# Fitting a nanobody to the helices of a Treponema protein

A tyrosine sits near the start of a helix, its broad ring available to a partner. Farther along come small hydrophobic side chains, an arginine and a lysine, and a second helix lies alongside. This is our site on the putative Se/S carrier protein-like domain-containing protein from Treponema.

Target sequence, possibly a single domain: MKEYLITFHTHYDSLVCMRAVNKTDNAKTGELTAKLVPVPRSVSSSCGTALKLIFKEGLAFDKDYFSQFDYDAFYYLSEDGKYVEV

Starting nanobody: EVQLVESGGGLVQAGGSLRLFCAASGFTVSKNFMAWLRQAPGKRREWVALIDNDGELLYADSVKDRFTISRDNAKNTVSLQMNSLKPEDTAIYFCARISLSSSPLWGQGTQVTVSS

Backbone model:
């Protein structure tokens, strides 16, 4: 499983992105999951909501897909449990 | 060719109403994730209202209970009914198809100006 985290400028932007991701074929088949989580403290000291994405191994990731949602920042969860901005 | 063309913008007094229309060509709105966005001068574009490919709706809190998104499958259009308009609703309004695979499609926009 590969995990990513997206931060947004507003809560509503995160809802829009989550709604779109959950309507994709990959989400409907369970190969991609998206859910709202609190922004981790290691990513930001501010309160907020982020979108956690979990991909099955072998599923292609396309960061450019998310440009339409005007996100703030995009992170990959490394093997040692740290969020790395991508 | 795939296009979205917005219409129905104009000048309206605060408290008034306006209806925007979005005509789609080259694809059908009935099976697509359609949305309205707006951009005021000096601000980021913001999502206003969505109607997803299953017909479920989502509104920004600032427009909830005042704006209604709908689609007309026979005319292949999406519309935005805007009631109780406020000066802060002044913006260029864009119709969009949210891509479930790549970048979105959107039109040129239509200006809405709400005078106080």

Every structure and verdict here is a computer's prediction, with no lab measurement behind it. Each round edits the best nanobody so far, called the parent, and compares the result with it. Numbering runs sequentially along each chain, without an antibody scheme.

## Round 1: L58V

Does L58V bring stronger predicted binding than the parent's?

Prediction: No, binding weakens sharply.

The binder's L58, in CDR2, rests against target Y12, L15 and V16, and hydrogen-bonds to Y12 through its backbone. With valine, the nanobody cannot be placed reliably. Valine is shorter and branches nearer the backbone, so it probably covers this hydrophobic patch less well.

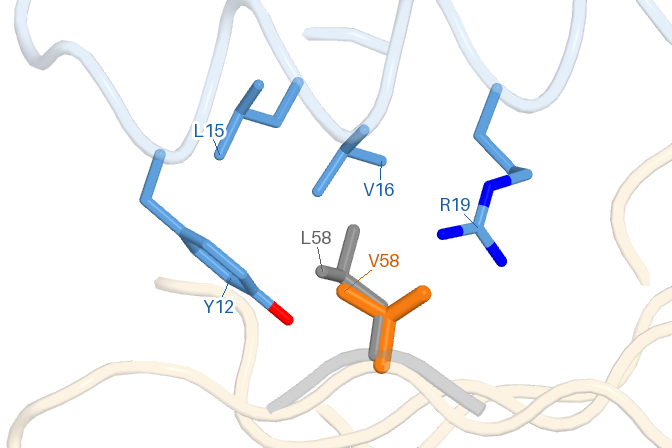
L58V laid onto the parent's pose, with the old side chain gray, the new one orange, and target Y12, L15, V16 and R19 blue. These views use one predicted model apiece and draw its polar contacts as dashes; the text goes by what most predictions agree on, which may be fewer bonds.

## Round 2: L58R and L100R

Is L58R with L100R a better binder, a worse one, or equivalent?

Prediction: A much worse binder.

Both leucines make nonpolar contacts, with CDR3's L100 lying against target A20 and K23. The variant has no dependable pose. Adding positive charge near target R19 and K23 is a plausible problem, though either edit could be responsible.

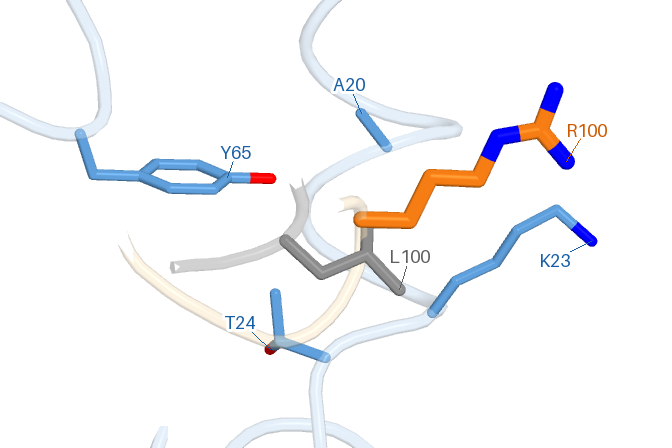
L100R beside target A20, K23, T24 and Y65.

## Round 3: S102I

Would S102I be preferred over the parent for engaging the target?

Prediction: No, the parent binds far better.

The binder's S102, in CDR3, has no consistent contact to lose, yet isoleucine leaves the whole pose uncertain. The contacts don't explain this.

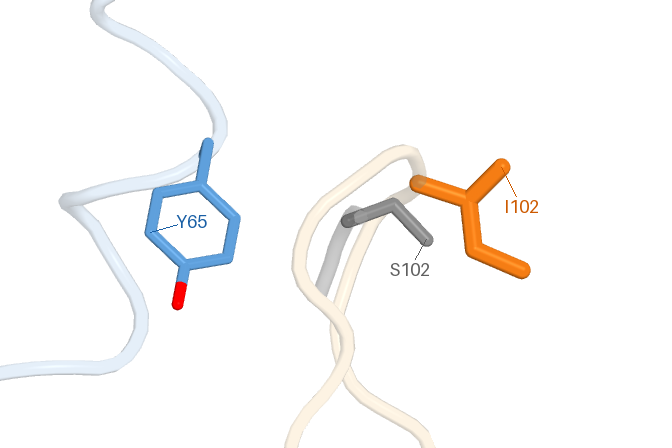
S102I near target Y65.

## Round 4: D52E and P104V

Would D52E with P104V help or hurt the interaction?

Prediction: Hurt, badly.

In the parent, CDR2's D52 forms salt bridges with target R19 and K23, while CDR3's P104 leans on target Q68. No reliable pose emerges after the edits. Glutamate may carry the same charge too far out, or losing proline may loosen the loop.

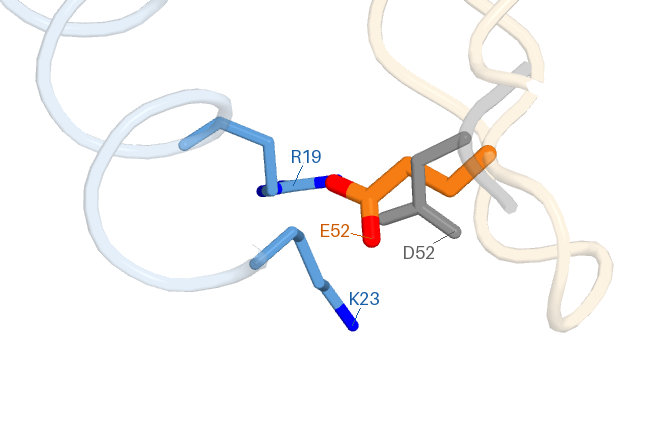
D52E laid onto the parent's pose, beside target R19 and K23.

## Round 5: F33W and S103N

Do F33W and S103N strengthen predicted binding?

Prediction: No, it weakens greatly.

The binder's F33, in CDR1, sits against target R19 and A20, while S103 in CDR3 makes no lasting contact. The variant's placement is uncertain. Tryptophan may be too bulky here, but an effect of asparagine on CDR3 cannot be excluded.

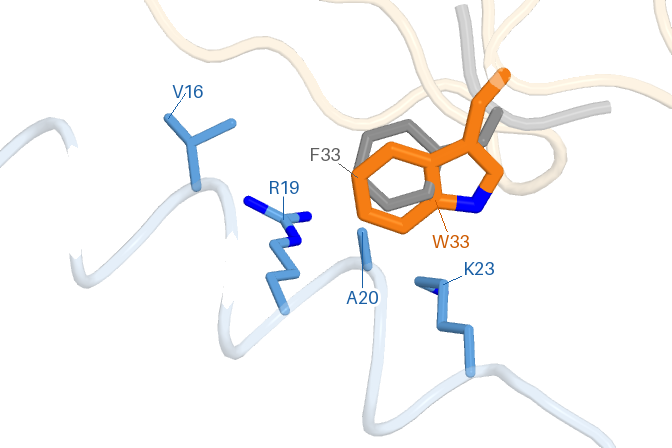
F33W with target V16, R19, A20 and K23.

## Round 6: S102Y

How does S102Y rate as a binder: better, worse or equivalent?

Prediction: Far worse.

Tyrosine, like isoleucine, leaves no trustworthy pose. Since the binder's serine has no steady partner on the target, one guess is that larger side chains here disturb the shape of CDR3.

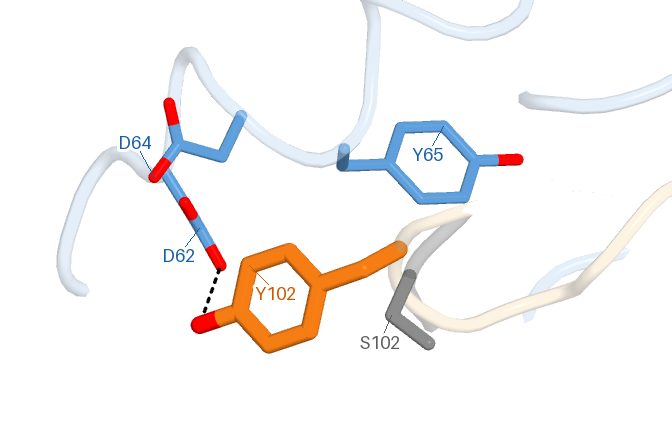
S102Y near target D62, D64 and Y65.

## Round 7: L50I and S99G

Would the variant with L50I and S99G be preferred over the parent?

Prediction: Yes, it binds better.

In CDR2, I50 meets target V16 just as leucine did. In CDR3, G99 keeps the backbone hydrogen bonds to target Y65 and Q68, which need no serine side chain. The binder's D52 fits less closely against target K23. These contacts don't account for the gain, and neither edit can take sole credit. Both carry forward into the new parent.

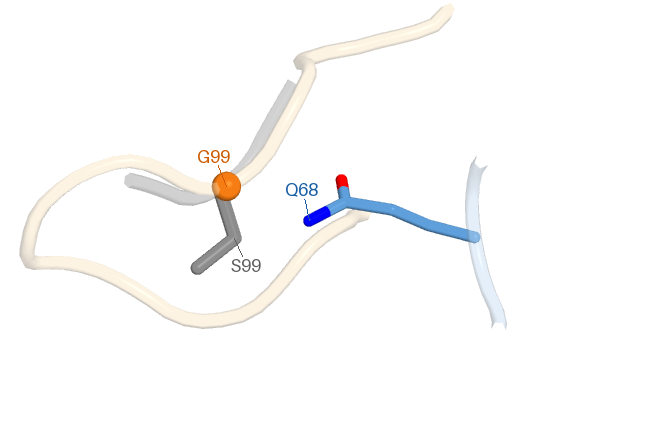
S99G beside target Q68.

## Round 8: L100V

Would L100V help or hurt?

Prediction: Neither, really.

Valine preserves the leucine's contacts with target A20 and K23 and adds T24. The binder's D52 settles against K23 again, but its W47 loses target F69 and its E56 loses a salt bridge to K23. Gains and losses may cancel. The parent keeps leucine.

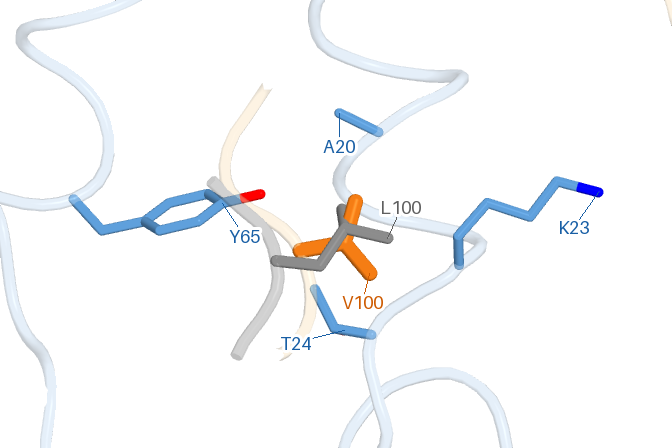
L100V with target A20, K23, T24 and Y65.

## Round 9: N53D

Does N53D bring about stronger predicted binding?

Prediction: No, binding weakens.

In CDR2, aspartate turns the asparagine's simple contact with target K23 into a salt bridge. However, the binder's E56 loses its own bridge to K23, and W47 loses target F69. The backbone hydrogen bond to target Y12 passes from binder L58 to W47, and binder R45 gains bonds to the backbone of target S67 and Q68. The rearrangement may cost more than the new charge pair returns, and the edit is dropped.

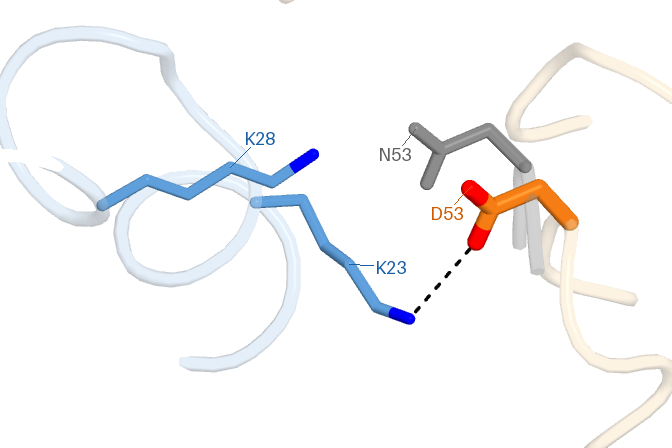
N53D with target K23 and K28.

## Round 10: Y59M

Is Y59M better, worse or equivalent as a binder?

Prediction: Better.

This CDR2 position only grazes target Y12, as either tyrosine or methionine. The changes are elsewhere: binder W47 gains contact with target D13, and D52 nestles against target R19. Meanwhile, binder L58 loses target V16, and A60 loses its backbone hydrogen bond to Y12. The benefit seems indirect, perhaps from flexible methionine letting its neighbors resettle. Y59M joins the parent.

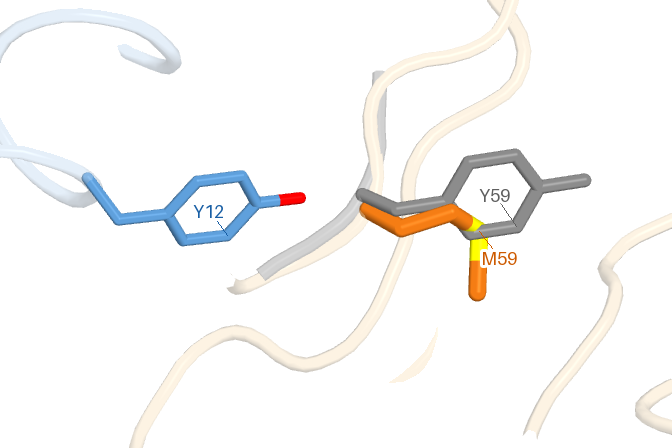
Y59M beside target Y12.

## Round 11: D54G and E56T

Would D54G with E56T be preferred for engaging the target?

Prediction: No, the parent binds much better.

Both edits remove acids from CDR2. The binder's D54 has a salt bridge to target K23, whereas glycine makes no stable contact. E56 only brushes target R19 and K23, and threonine brushes R19 alone. Binder I50 and D52 also ease away from R19. Less negative charge opposite this basic patch is a likely cause, though the edits are not tested separately.

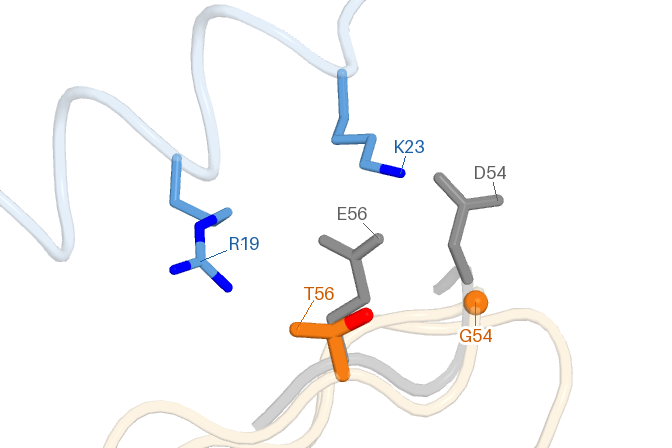
E56T and D54G with target R19 and K23.

## Round 12: L100F

Does L100F help the interaction or hurt it?

Prediction: It hurts a great deal.

The binder's leucine fits against target A20 and K23, but phenylalanine only skims these and nearby T24 and Y65. Binder I50 and D52 also lose close contact with target R19. With valine tolerated, the inference is that this spot suits a compact aliphatic group better than a rigid ring.

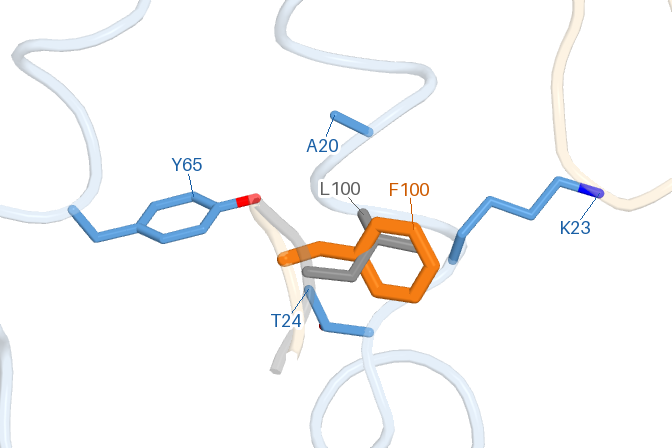
L100F among target A20, K23, T24 and Y65.

## Round 13: N53E and G99H

Do N53E and G99H give stronger predicted binding than the parent's?

Prediction: No, much weaker.

The binder's E53 touches target K23 as asparagine did, without forming a salt bridge. H99 keeps the backbone hydrogen bond to target Q68 but loses the one to Y65, and binder I50 and D52 slip from their close fit with target R19. Histidine may crowd a loop that sits well with serine or glycine, although glutamate could share the blame.

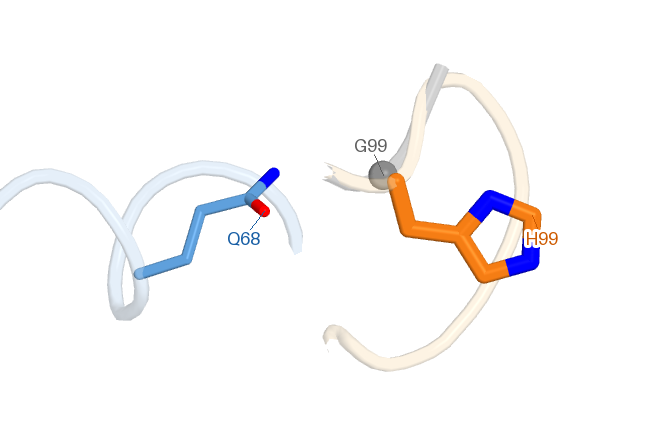
G99H beside target Q68.

## Round 14: L100V

On the parent that now carries M59, is L100V better, worse or equivalent?

Prediction: About equivalent.

Valine again holds target A20 and K23 and reaches T24, while binder D52 fits less snugly against target R19. The repeat suggests that either aliphatic side chain serves here. Leucine stays.

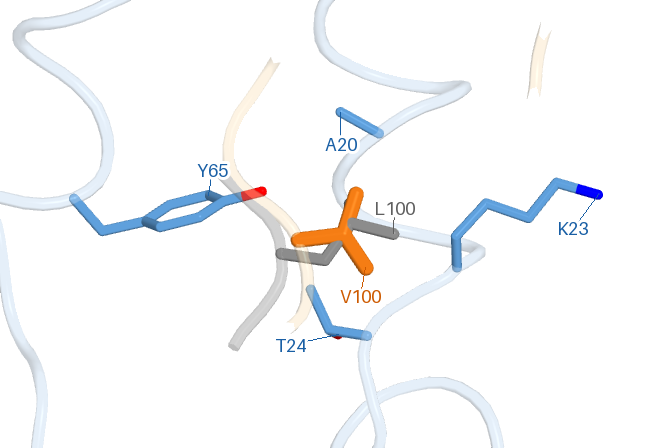
L100V with target A20, K23, T24 and Y65.

## Round 15: F33L and N53D

Would the variant with F33L and N53D be preferred over the parent?

Prediction: Yes, it is the better binder.

The binder's L33 contacts target A20 and K23, where phenylalanine contacted R19 and A20, and D53 forms a salt bridge to K23. Binder L58 gains target V16 and R19, and V48 adds a backbone hydrogen bond to target Y12. In exchange, binder W47 loses target D13, and I50 and D52 loosen against R19.

N53D alone fared worse on an earlier parent. Leucine may make room for it, M59 may have changed its surroundings, or F33L may supply the gain itself. Both edits carry forward.

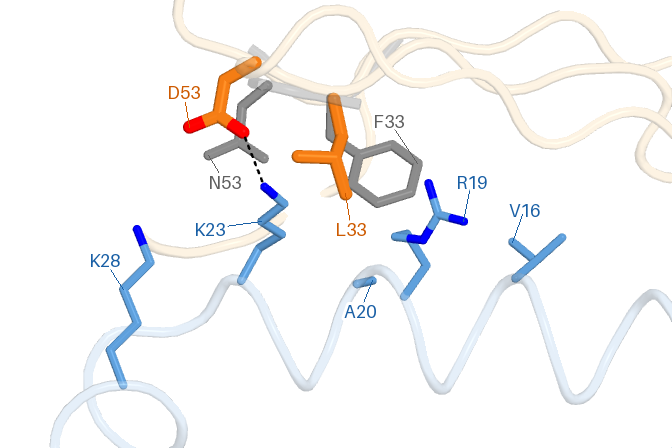
F33L and N53D with target V16, R19, A20, K23 and K28.

## Round 16: L33I and L100D

Would L33I with L100D help or hurt?

Prediction: Hurt, severely.

The binder's I33 retains target A20 and K23. D100 gives up the leucine's hold on those same residues and only grazes target T24 and Y65. Binder G99 loses its hydrogen bond to Y65, and I50 trades target V16 for R19. The contacts point toward aspartate, without isolating it: even near a lysine, an acid may be a poor substitute for nonpolar surface.

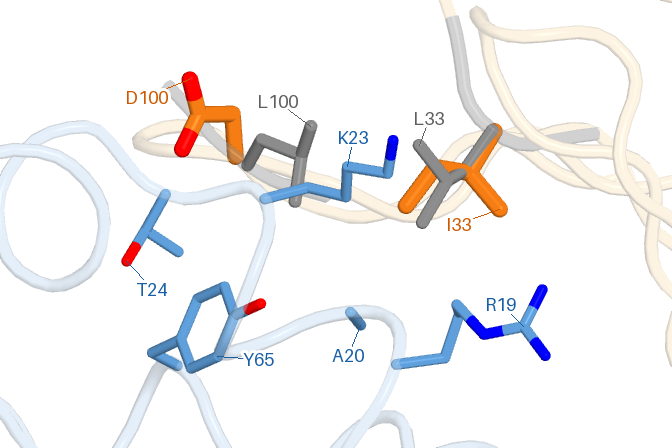
L33I and L100D with target R19, A20, K23, T24 and Y65.

## Round 17: L57K and L58A

Do L57K and L58A bring about stronger predicted binding?

Prediction: No, binding falls off steeply.

Binder position 57, in CDR2, is at the fringe of target R19 before and after. A58 keeps the backbone hydrogen bond to target Y12 but sheds the leucine's side-chain contacts with Y12, L15, V16 and R19. Binder D52 also loses its salt bridge to R19. Alanine is probably too short, echoing valine, and the added positive charge may contribute.

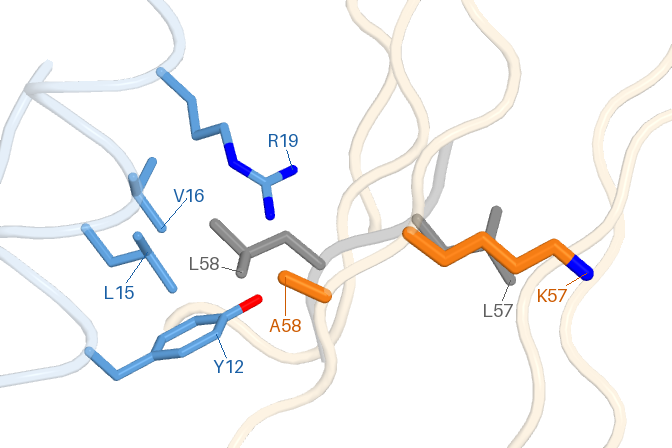
L58A and L57K with target Y12, L15, V16 and R19.

## Round 18: L33F and D52Q

Is L33F with D52Q a better binder, a worse one, or equivalent?

Prediction: A far worse binder.

The restored F33 adds target R19 to the leucine's contacts with A20 and K23. Neutral Q52 loses the aspartate's salt bridges to R19 and K23, keeping just a glancing touch on R19. Binder W47 also loses target F69. Since earlier parents accommodate phenylalanine, the missing charge is the likelier cause, though both edits may matter.

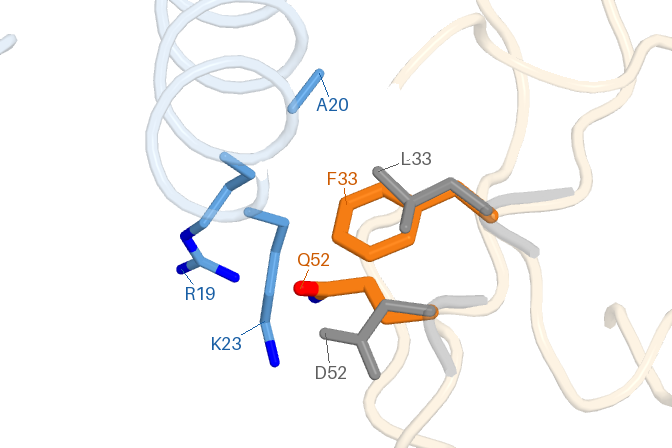
L33F and D52Q with target R19, A20 and K23.

## Round 19: L33K and I98E

Would L33K with I98E be preferred for engaging the target?

Prediction: No, the parent binds far better.

The binder's L33 lies against target A20 and K23, and CDR3's I98 against target F69. With both charged, no reliable pose is found. Lysine would face a basic patch and glutamate an aromatic ring, so either could be at fault.

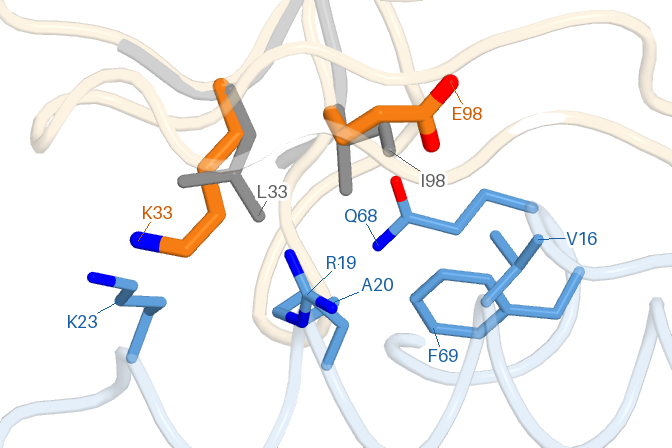
L33K and I98E laid onto the parent's pose, with target V16, R19, A20, K23, Q68 and F69.

## What this target wants

The best design comes from round 15 and carries F33L, L50I, N53D, Y59M and S99G. It is predicted to bind far better than the starting nanobody, with a confidently modelled interface.

Final nanobody: EVQLVESGGGLVQAGGSLRLFCAASGFTVSKNLMAWLRQAPGKRREWVAIIDDDGELLMADSVKDRFTISRDNAKNTVSLQMNSLKPEDTAIYFCARIGLSSSPLWGQGTQVTVSS

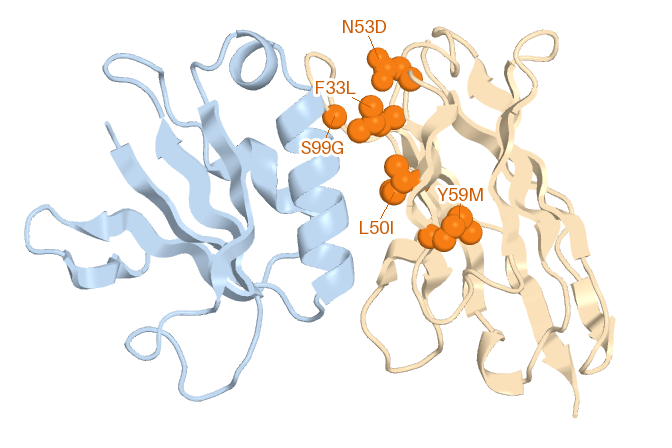
The final complex, with the target pale blue, the binder pale orange, and side chains that differ from the start as orange spheres.

The predictions favor hydrophobic cover for target Y12, L15 and V16, supplied by binder L58 with framework W47 and with I50 against V16. Every replacement of L58 tried, alone or paired, fares much worse. Next door, methionine is favored over tyrosine at binder position 59.

Opposite target R19 and K23, they favor short acids in CDR2: D52 bridges both, and D54 bridges K23. D53 also pairs with K23, but appears in an improved design only alongside L33 and M59. Beside target A20, they favor moderate aliphatic side chains, with leucine at binder position 33 and leucine or valine at 100.

Along the second helix, the favored design sets binder I98 and W47 against target F69, and P104 and W106 against target Q68. A small residue at binder position 99 offers its backbone to target Y65 and Q68.

The predictions argue against a ring at binder position 100 and bulky replacements for S102. Less directly, because those edits come in pairs, they also argue against stripping acids from CDR2 or putting charges where the binder makes nonpolar contacts.